# Replacements in a minibinder against a Streptomyces LuxR-type protein

The binder covers a mostly helical surface of an HTH luxR-type domain-containing protein from Streptomyces. One target helix presents a hydrophobic patch flanked by charged side chains, and the neighbouring loops add threonines that offer both packing and hydrogen bonds.

Target sequence: MWRRARPAGAPAVARGEGFVSPGLTPRERDVLALLGRTMTNTQIARHLHIEESTAKTHVQSVLSKLGVHTRVEAALMASRAGL

Starting binder, 94 residues: SSEALLEAYSKSPSAGLAYFLNIFREMARENPGNPKKLGARLLGAWLEDDPPKNILEGQRAIAEYFIKEAKKAGDEDYVKELEKVLKEIEKKLQ

Co-folded model of the target and the binder:
Amino acid sequence: MWRRARPAGAPAVARGEGFVSPGLTPRERDVLALLGRTMTNTQIARHLHIEESTAKTHVQSVLSKLGVHTRVEAALMASRAGL
Amino acid sequence: SSEALLEAYSKSPSAGLAYFLNIFREMARENPGNPKKLGARLLGAWLEDDPPKNILEGQRAIAEYFIKEAKKAGDEDYVKELEKVLKEIEKKLQ
Repeated sequence: MWRRARPAGAPAVARGEGFVSPGLTPRERDVLALLGRTMTNTQIARHLHIEESTAKTHVQSVLSKLGVHTRVEAALMASRAGL
Repeated sequence: SSEALLEAYSKSPSAGLAYFLNIFREMARENPGNPKKLGARLLGAWLEDDPPKNILEGQRAIAEYFIKEAKKAGDEDYVKELEKVLKEIEKKLQ
């Protein structure tokens, strides 16, 4: 047993693993992943089988929780997180 | 505040262009299997945020820049995709 082994996730973050999604619900994390695939609100709504207005609300909540201003910024964050 | 940052960013089209080219560059590096249409998809998706007209003007400049580069590369399919996005931007500017 190598219990005194170095931490696998030392303070320096690995690509795709170092970005923590602060306080996102499971549905909001799904939406963030779809934003990373550059989906529109219509495409997100279709993919999740929800109304477009509901998808827009989820997107706005994701942007707010991530502290970003645009879905393009959220898309980059999702891409870096490997979503 | 975040609104002030967005507004300041949009007041300088050259700063707006540099910012979105950096995002495009970073996402292309993270998604090497799908770089061809990334610029068009990012611009198209961004229109979903209902950006104000000064941001739309910056987006138009970015789209025109991408079209110019795609034409130089002879990438007719990408030109057509970018022209679709440019038409949507211009429609929202009216």

All structures and binding effects described here are computed, not measured. At the start, binder helix 2 lies along target Val72, Glu73, Ala75, Leu76, Ser79 and Arg80, while helix 3 meets target Thr38, Thr40, Asn41, Thr70 and Arg71. Each mutant carries replacements made in the template, meaning the best binder so far.

1. What does L6M+Y19E+E26H+D49E do to the starting design? It is predicted to impair binding, and the mutant cannot be placed reliably on the target. In the template, binder Tyr19 hydrogen-bonds to target Glu73, and binder Glu26 forms a salt bridge with target Arg80. Facing Glu73 with another acid and removing Arg80's partner could both hurt, though neither is tested alone.

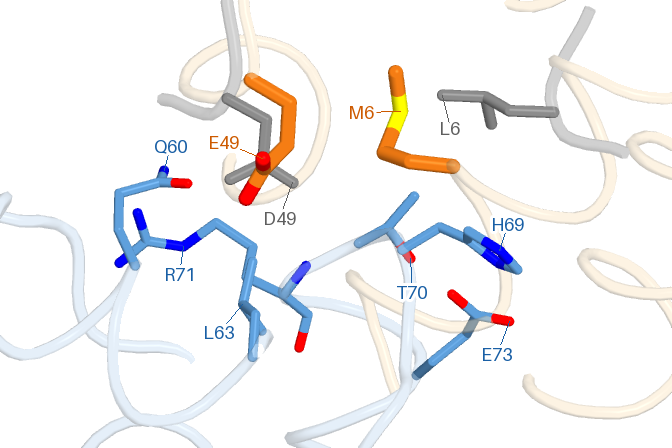
D49E and L6M laid onto the template's pose near target His69, Thr70 and Arg71, with old side chains gray, new ones orange and target residues blue. Here and below, any dashes link polar atoms that lie close in one sampled model; the text goes by what most predictions agree on, which may be fewer bonds.

2. How does K36R, in a binder loop, fare? Predicted binding is greatly improved, and this mutant becomes the template. Neither lysine nor arginine here keeps a contact with the target. Elsewhere, binder Leu42 gains packing against target Val72, and binder Asp49 gains a salt bridge with target Arg71, so the replacement may act indirectly, by adjusting how helix 3 sits.

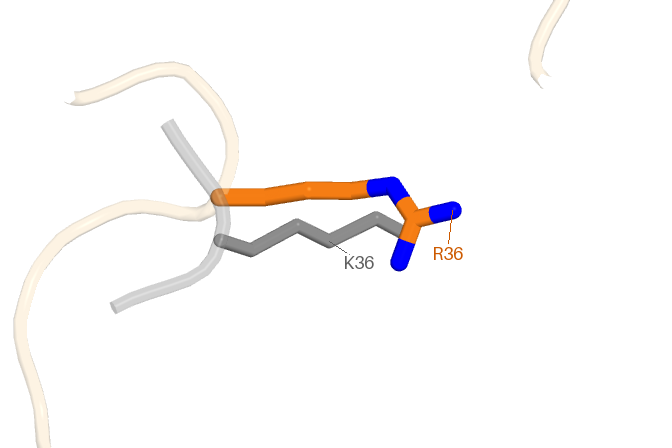
K36R, with no target residue close enough to draw.

3. What follows from M27Q+L38V+L42Q+E48Q? Predicted binding is sharply reduced, with no dependable model of the complex. Binder Met27 normally rests on target Ala75, Leu76 and Ser79, and binder Leu42 on target Thr38 and Val72. Polar glutamines probably suit these largely nonpolar contacts poorly, but the four effects cannot be separated.

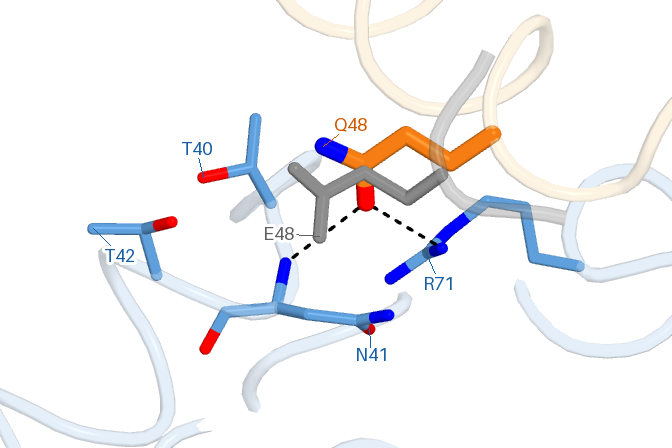
E48Q beside target Thr40, Asn41 and Arg71.

4. Does L5Y, in helix 1, make a difference? It is predicted to impair binding severely. Neither side chain steadily touches the target, yet binder Tyr19 loses a hydrogen bond to target Thr70, and binder Leu42 comes off target Val72. The larger ring may shift the binder's helices.

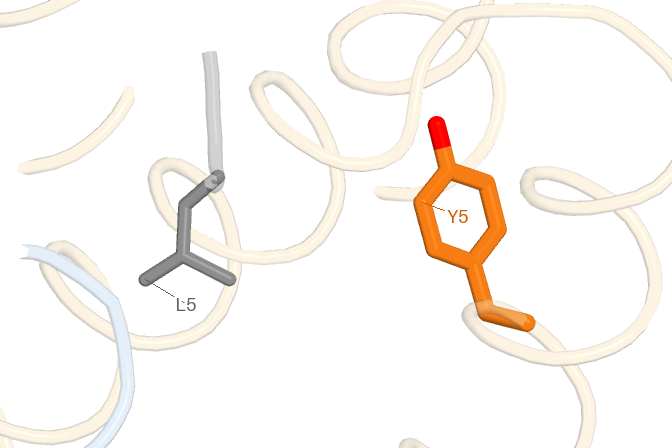
L5Y, with the old binder laid onto the new pose and no target residue near enough to draw.

5. What happens with L5M+E26K+K37R? Predicted binding is much reduced, and the mutant's placement is uncertain. Of the three original residues, only binder Glu26 holds the target, through Leu76 and Arg80. Lysine would turn its salt bridge into a meeting of positive charges, a plausible but unisolated cause.

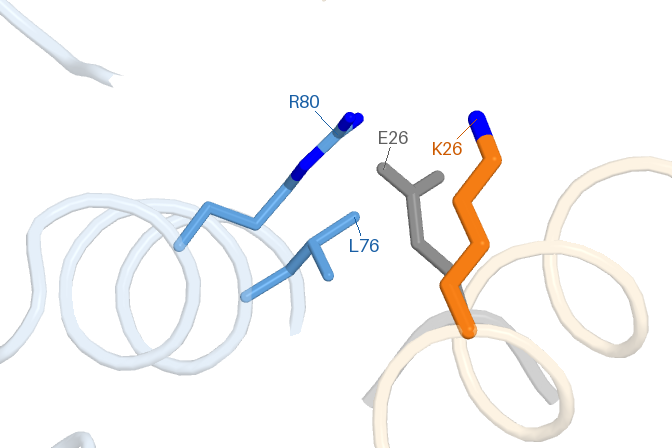
E26K with target Leu76 and Arg80.

6. How does helix 2 respond to I23L+E26H+E30R? The set is predicted to impair binding greatly and yields no trustworthy bound structure. Leucine reshapes a side chain that fits against target Val72 and Leu76. The other replacements remove two acids and add a positive charge near target Arg80, which may be unfavorable.

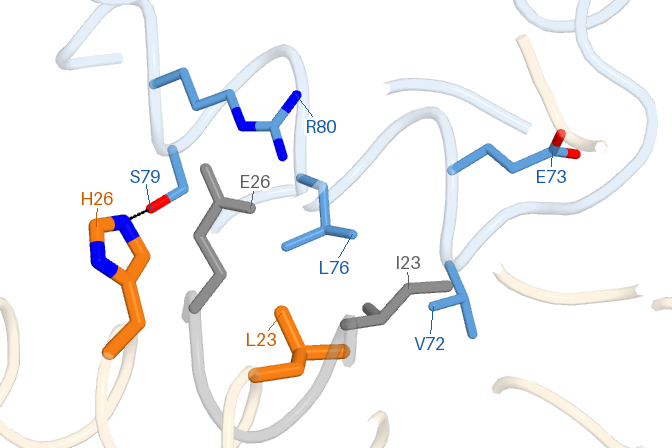
I23L and E26H facing target Val72, Leu76 and Arg80.

7. What is the effect of E30L+P35R+D77E? It is predicted to improve binding, and all three replacements are carried forward. Binder Glu30 only grazes target Ser79 in the template, whereas Leu30 packs against target Ser79 and Arg80, although binder Met27 loses its contact with that serine. Binder positions 35 and 77 make no lasting target contact, so the leucine is a likely but unproven contributor.

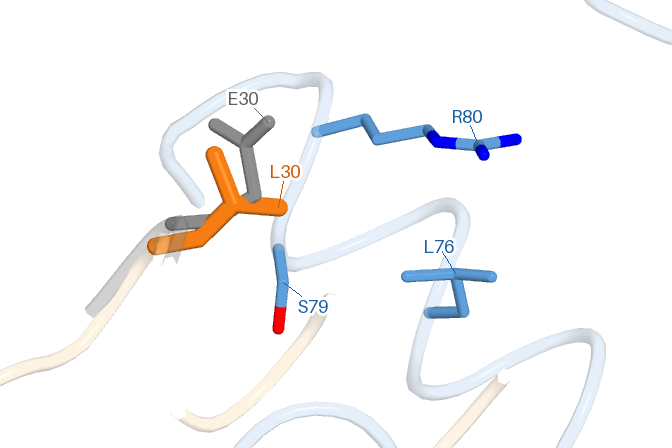
E30L beside target Leu76, Ser79 and Arg80.

8. Does D50E, in the loop after helix 3, matter? Predicted binding is essentially unchanged, and the template stays. Both acids form a salt bridge with target Lys56, whose flexible side chain presumably accommodates either length.

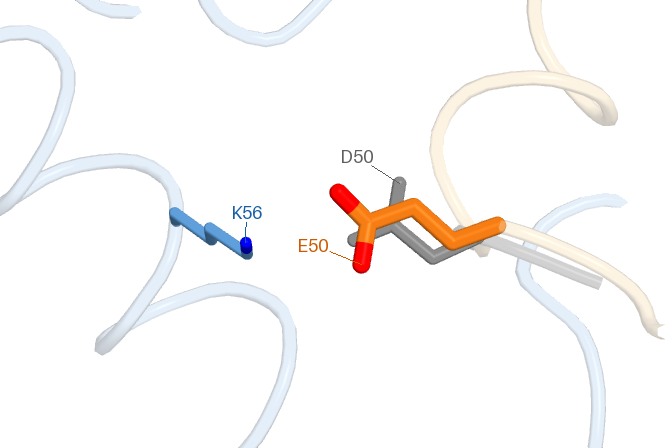
D50E with target Lys56.

9. What comes of S2D+M27N+L30K+A63V? Predicted binding is greatly reduced, and no convincing complex emerges. Binder Ser2, which hydrogen-bonds to target Glu73, becomes an acid that could repel it. Asparagine is shorter and more polar than the methionine covering target Ala75 and Leu76, and lysine brings like charge toward target Arg80. Any of these may contribute.

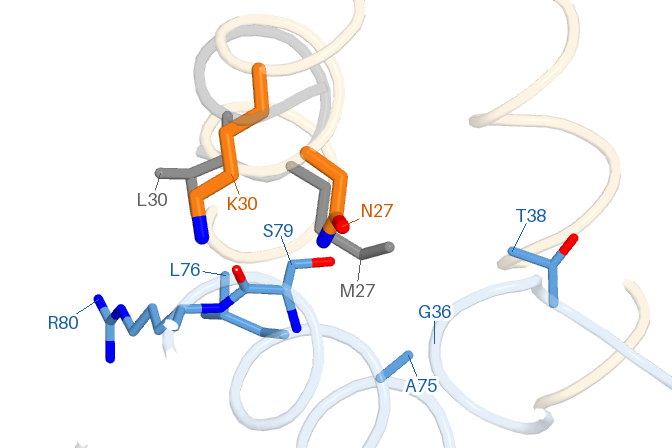
M27N and L30K laid onto the template's pose near target Ala75, Leu76, Ser79 and Arg80.

10. How does E3V+L30F+E48T compare with the template? It is predicted to impair binding strongly. Binder positions 3 and 30 keep their packing partners, but the short Thr48 retains only target Thr40, giving up the glutamate's hydrogen bonds to target Asn41. Binder Tyr19 also loses its hold on target Thr70 and Glu73. New packing elsewhere apparently fails to compensate.

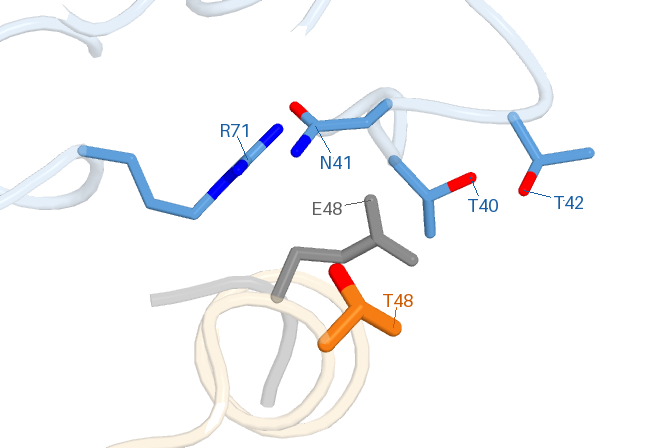
E48T near target Thr40, Asn41 and Arg71.

11. What does R41A do in helix 3? Predicted binding is sharply reduced. Binder Arg41 lies against target Thr38 and hydrogen-bonds to it, while alanine hardly reaches it. Binder Leu6 and Tyr19 also lose contacts with target Thr70. Despite added packing by binder Phe20 and Ala45, the long hydrogen-bond donor seems important.

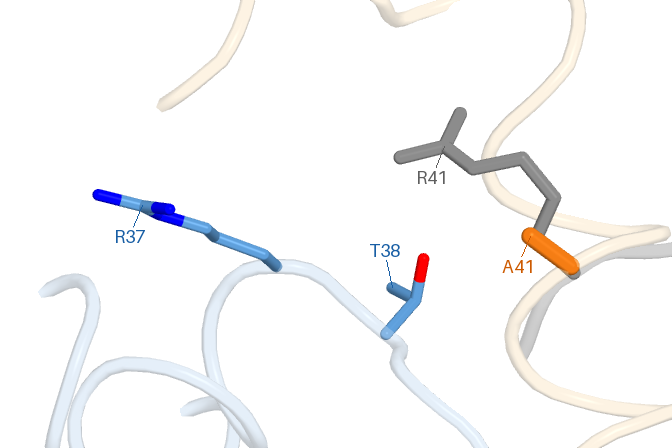
R41A beside target Arg37 and Thr38.

12. What about L30K alone? It is predicted to impair binding by a wide margin. Lysine still lies against target Ser79 and Arg80, so its positive charge beside that arginine may be the problem. Farther away, binder Tyr19 loses its hydrogen bond to target Glu73, and binder Leu42 leaves target Val72.

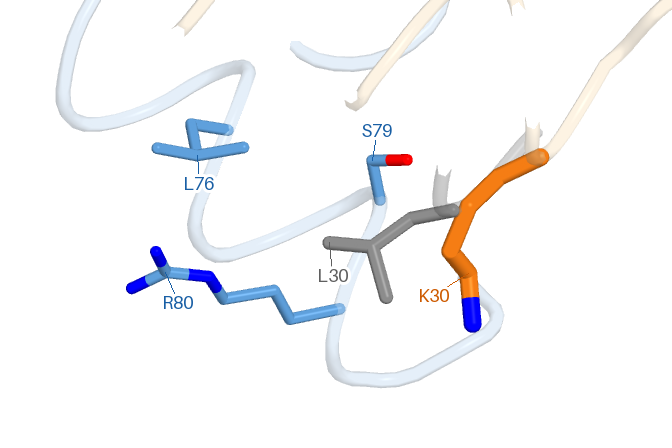
L30K with target Leu76, Ser79 and Arg80.

13. Where does L6A+E48Q+D50N lead? Predicted binding is much reduced. Alanine gives up binder Leu6's packing against target His69 and Thr70. Binder Gln48 hydrogen-bonds to target Arg71 instead of Asn41, and neutral binder Asn50 loses the salt bridge to target Lys56. The cost may be spread across all three sites.

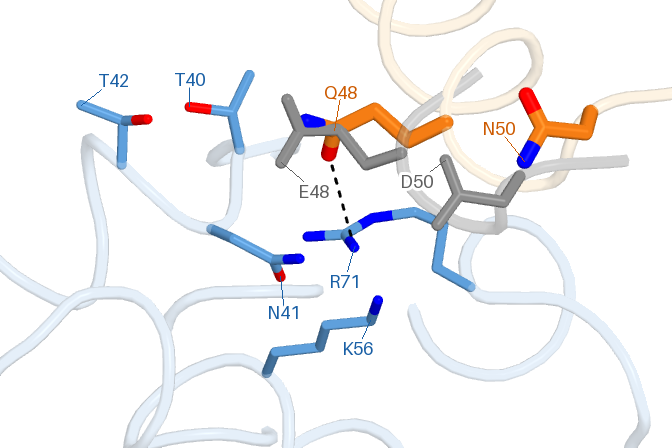
E48Q and D50N near target Asn41, Lys56 and Arg71.

14. How does W46F, in helix 3, fare? Predicted binding is reduced. Phenylalanine touches target Thr70 and Val72 as tryptophan does, but hydrogen bonds from binder Tyr19 to target Thr70 and from the binder's Ala45 backbone to target Arg71 disappear, as does binder Leu42's contact with target Val72. The smaller ring may seat its neighbours differently, even as some gain packing.

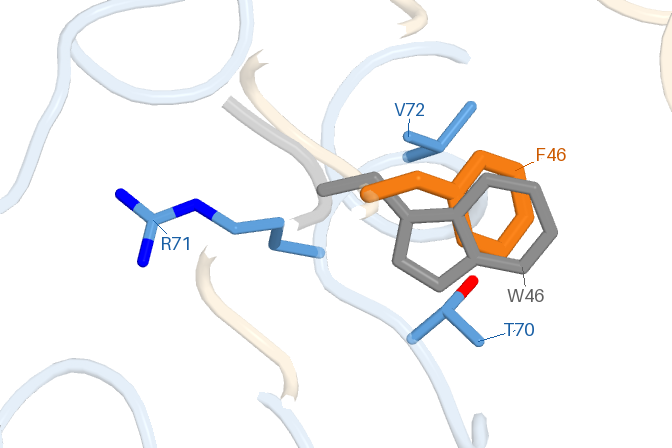
W46F against target Thr70, Arg71 and Val72.

15. What results from E3D+L38N+E48K? It is predicted to impair binding severely, leaving the bound arrangement unresolved. Unlike binder Glu48, lysine has no side-chain acceptor for hydrogen bonds from target Asn41, and it could repel target Arg71. The two accompanying replacements may add to the loss.

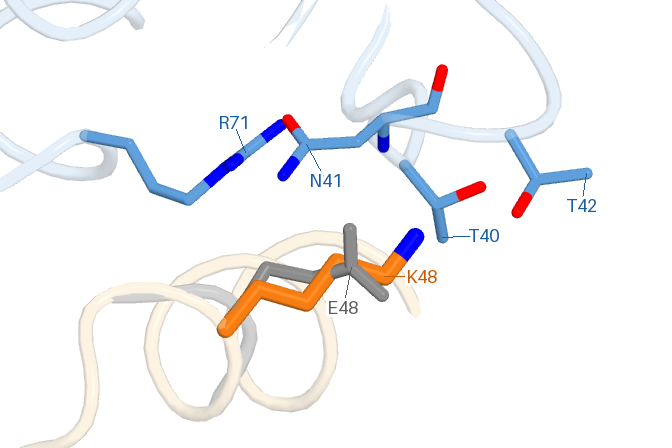
E48K laid onto the template's pose near target Thr40, Asn41 and Arg71.

16. What does L42R bring to helix 3? Predicted binding is greatly reduced, and the binder finds no well-defined position. Binder Leu42 nestles against target Thr38 and Val72, where a long, charged arginine would probably be costly to bury.

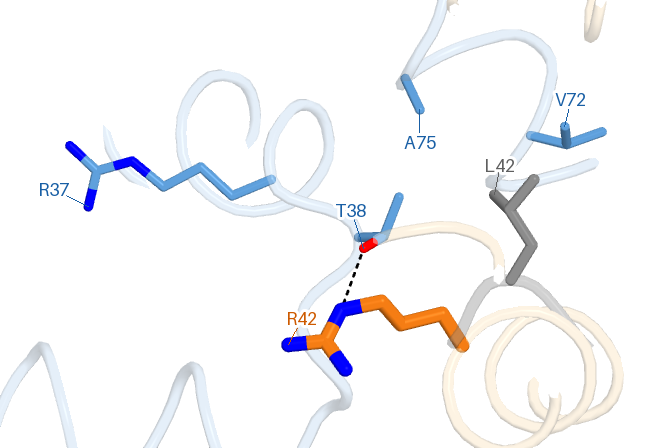
L42R near target Thr38, Val72 and Ala75.

17. How does E3K+I23E+E48Y turn out? It is predicted to impair binding strongly, with no reliable complex to inspect. Binder Ile23 sits against target Val72, Glu73 and Leu76, so glutamate there would face both nonpolar side chains and a like charge. Tyrosine may also disrupt the hydrogen bonds to target Asn41.

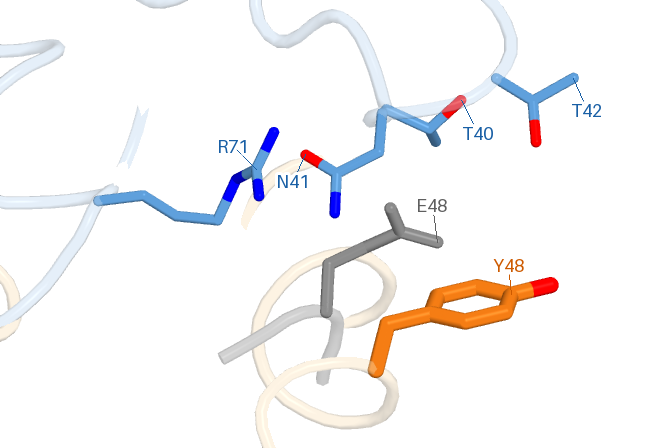
E48Y laid onto the template's pose beside target Thr40, Asn41 and Arg71.

18. What happens with A4E+K37L+G44K+D50E? Predicted binding is improved, and all four replacements are kept. Binder positions 4 and 37 have no steady target contact, and binder Lys44 only brushes target Thr40. Binder Glu50 preserves the salt bridge with target Lys56, but D50E alone is neutral in mutant 8. The contacts do not explain this gain.

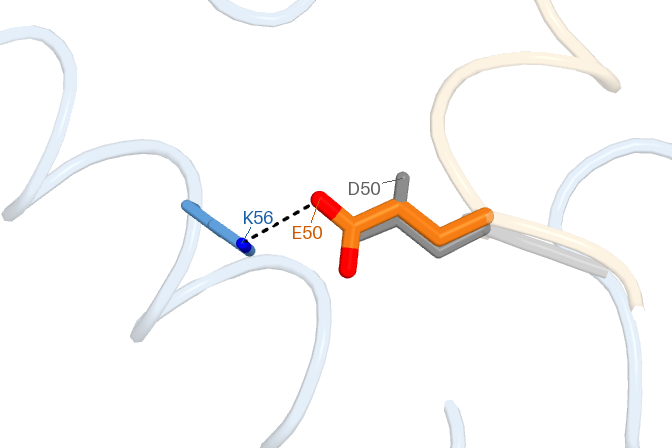
D50E beside target Lys56.

The best design overall is mutant 18, which carries A4E+E30L+P35R+K36R+K37L+G44K+D50E+D77E. Its predicted binding is greatly improved over the start, and its interface is modelled with confidence.

Final sequence: SSEELLEAYSKSPSAGLAYFLNIFREMARLNPGNRRLLGARLLKAWLEDEPPKNILEGQRAIAEYFIKEAKKAGDEEYVKELEKVLKEIEKKLQ

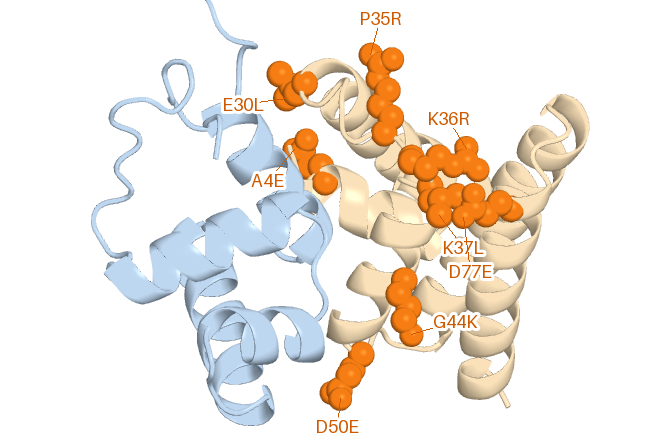
The whole final complex, with the target pale blue, the binder pale orange and side chains that differ from the start as orange spheres.

What does this target want from a binder? The predictions favor a nonpolar centre, with binder Ile23, Met27, Leu42 and Trp46 covering target Val72, Ala75 and Leu76. At its edge, they favor leucine at binder position 30, against target Ser79 and Arg80.

Around that centre, the favored designs keep matched polar partners. Binder Tyr19 hydrogen-bonds to target Thr70 and Glu73, and binder Arg41 to target Thr38. Acids serve the rest: binder Glu26 for target Arg80, binder Glu48 for target Asn41 and Arg71, binder Asp49 for that arginine's backbone, and either acid at binder position 50 for target Lys56.

Single replacements give the clearest predictions of what to avoid in the binder: lysine at 30, alanine at 41, arginine at 42 and phenylalanine at 46. The case against polar residues at 23 and 27, or against losing the acids at 26 and 48, rests only on combined replacements. Binder positions outside the interface also count, since the predictions strongly favor arginine over lysine at 36 and leucine over tyrosine at 5.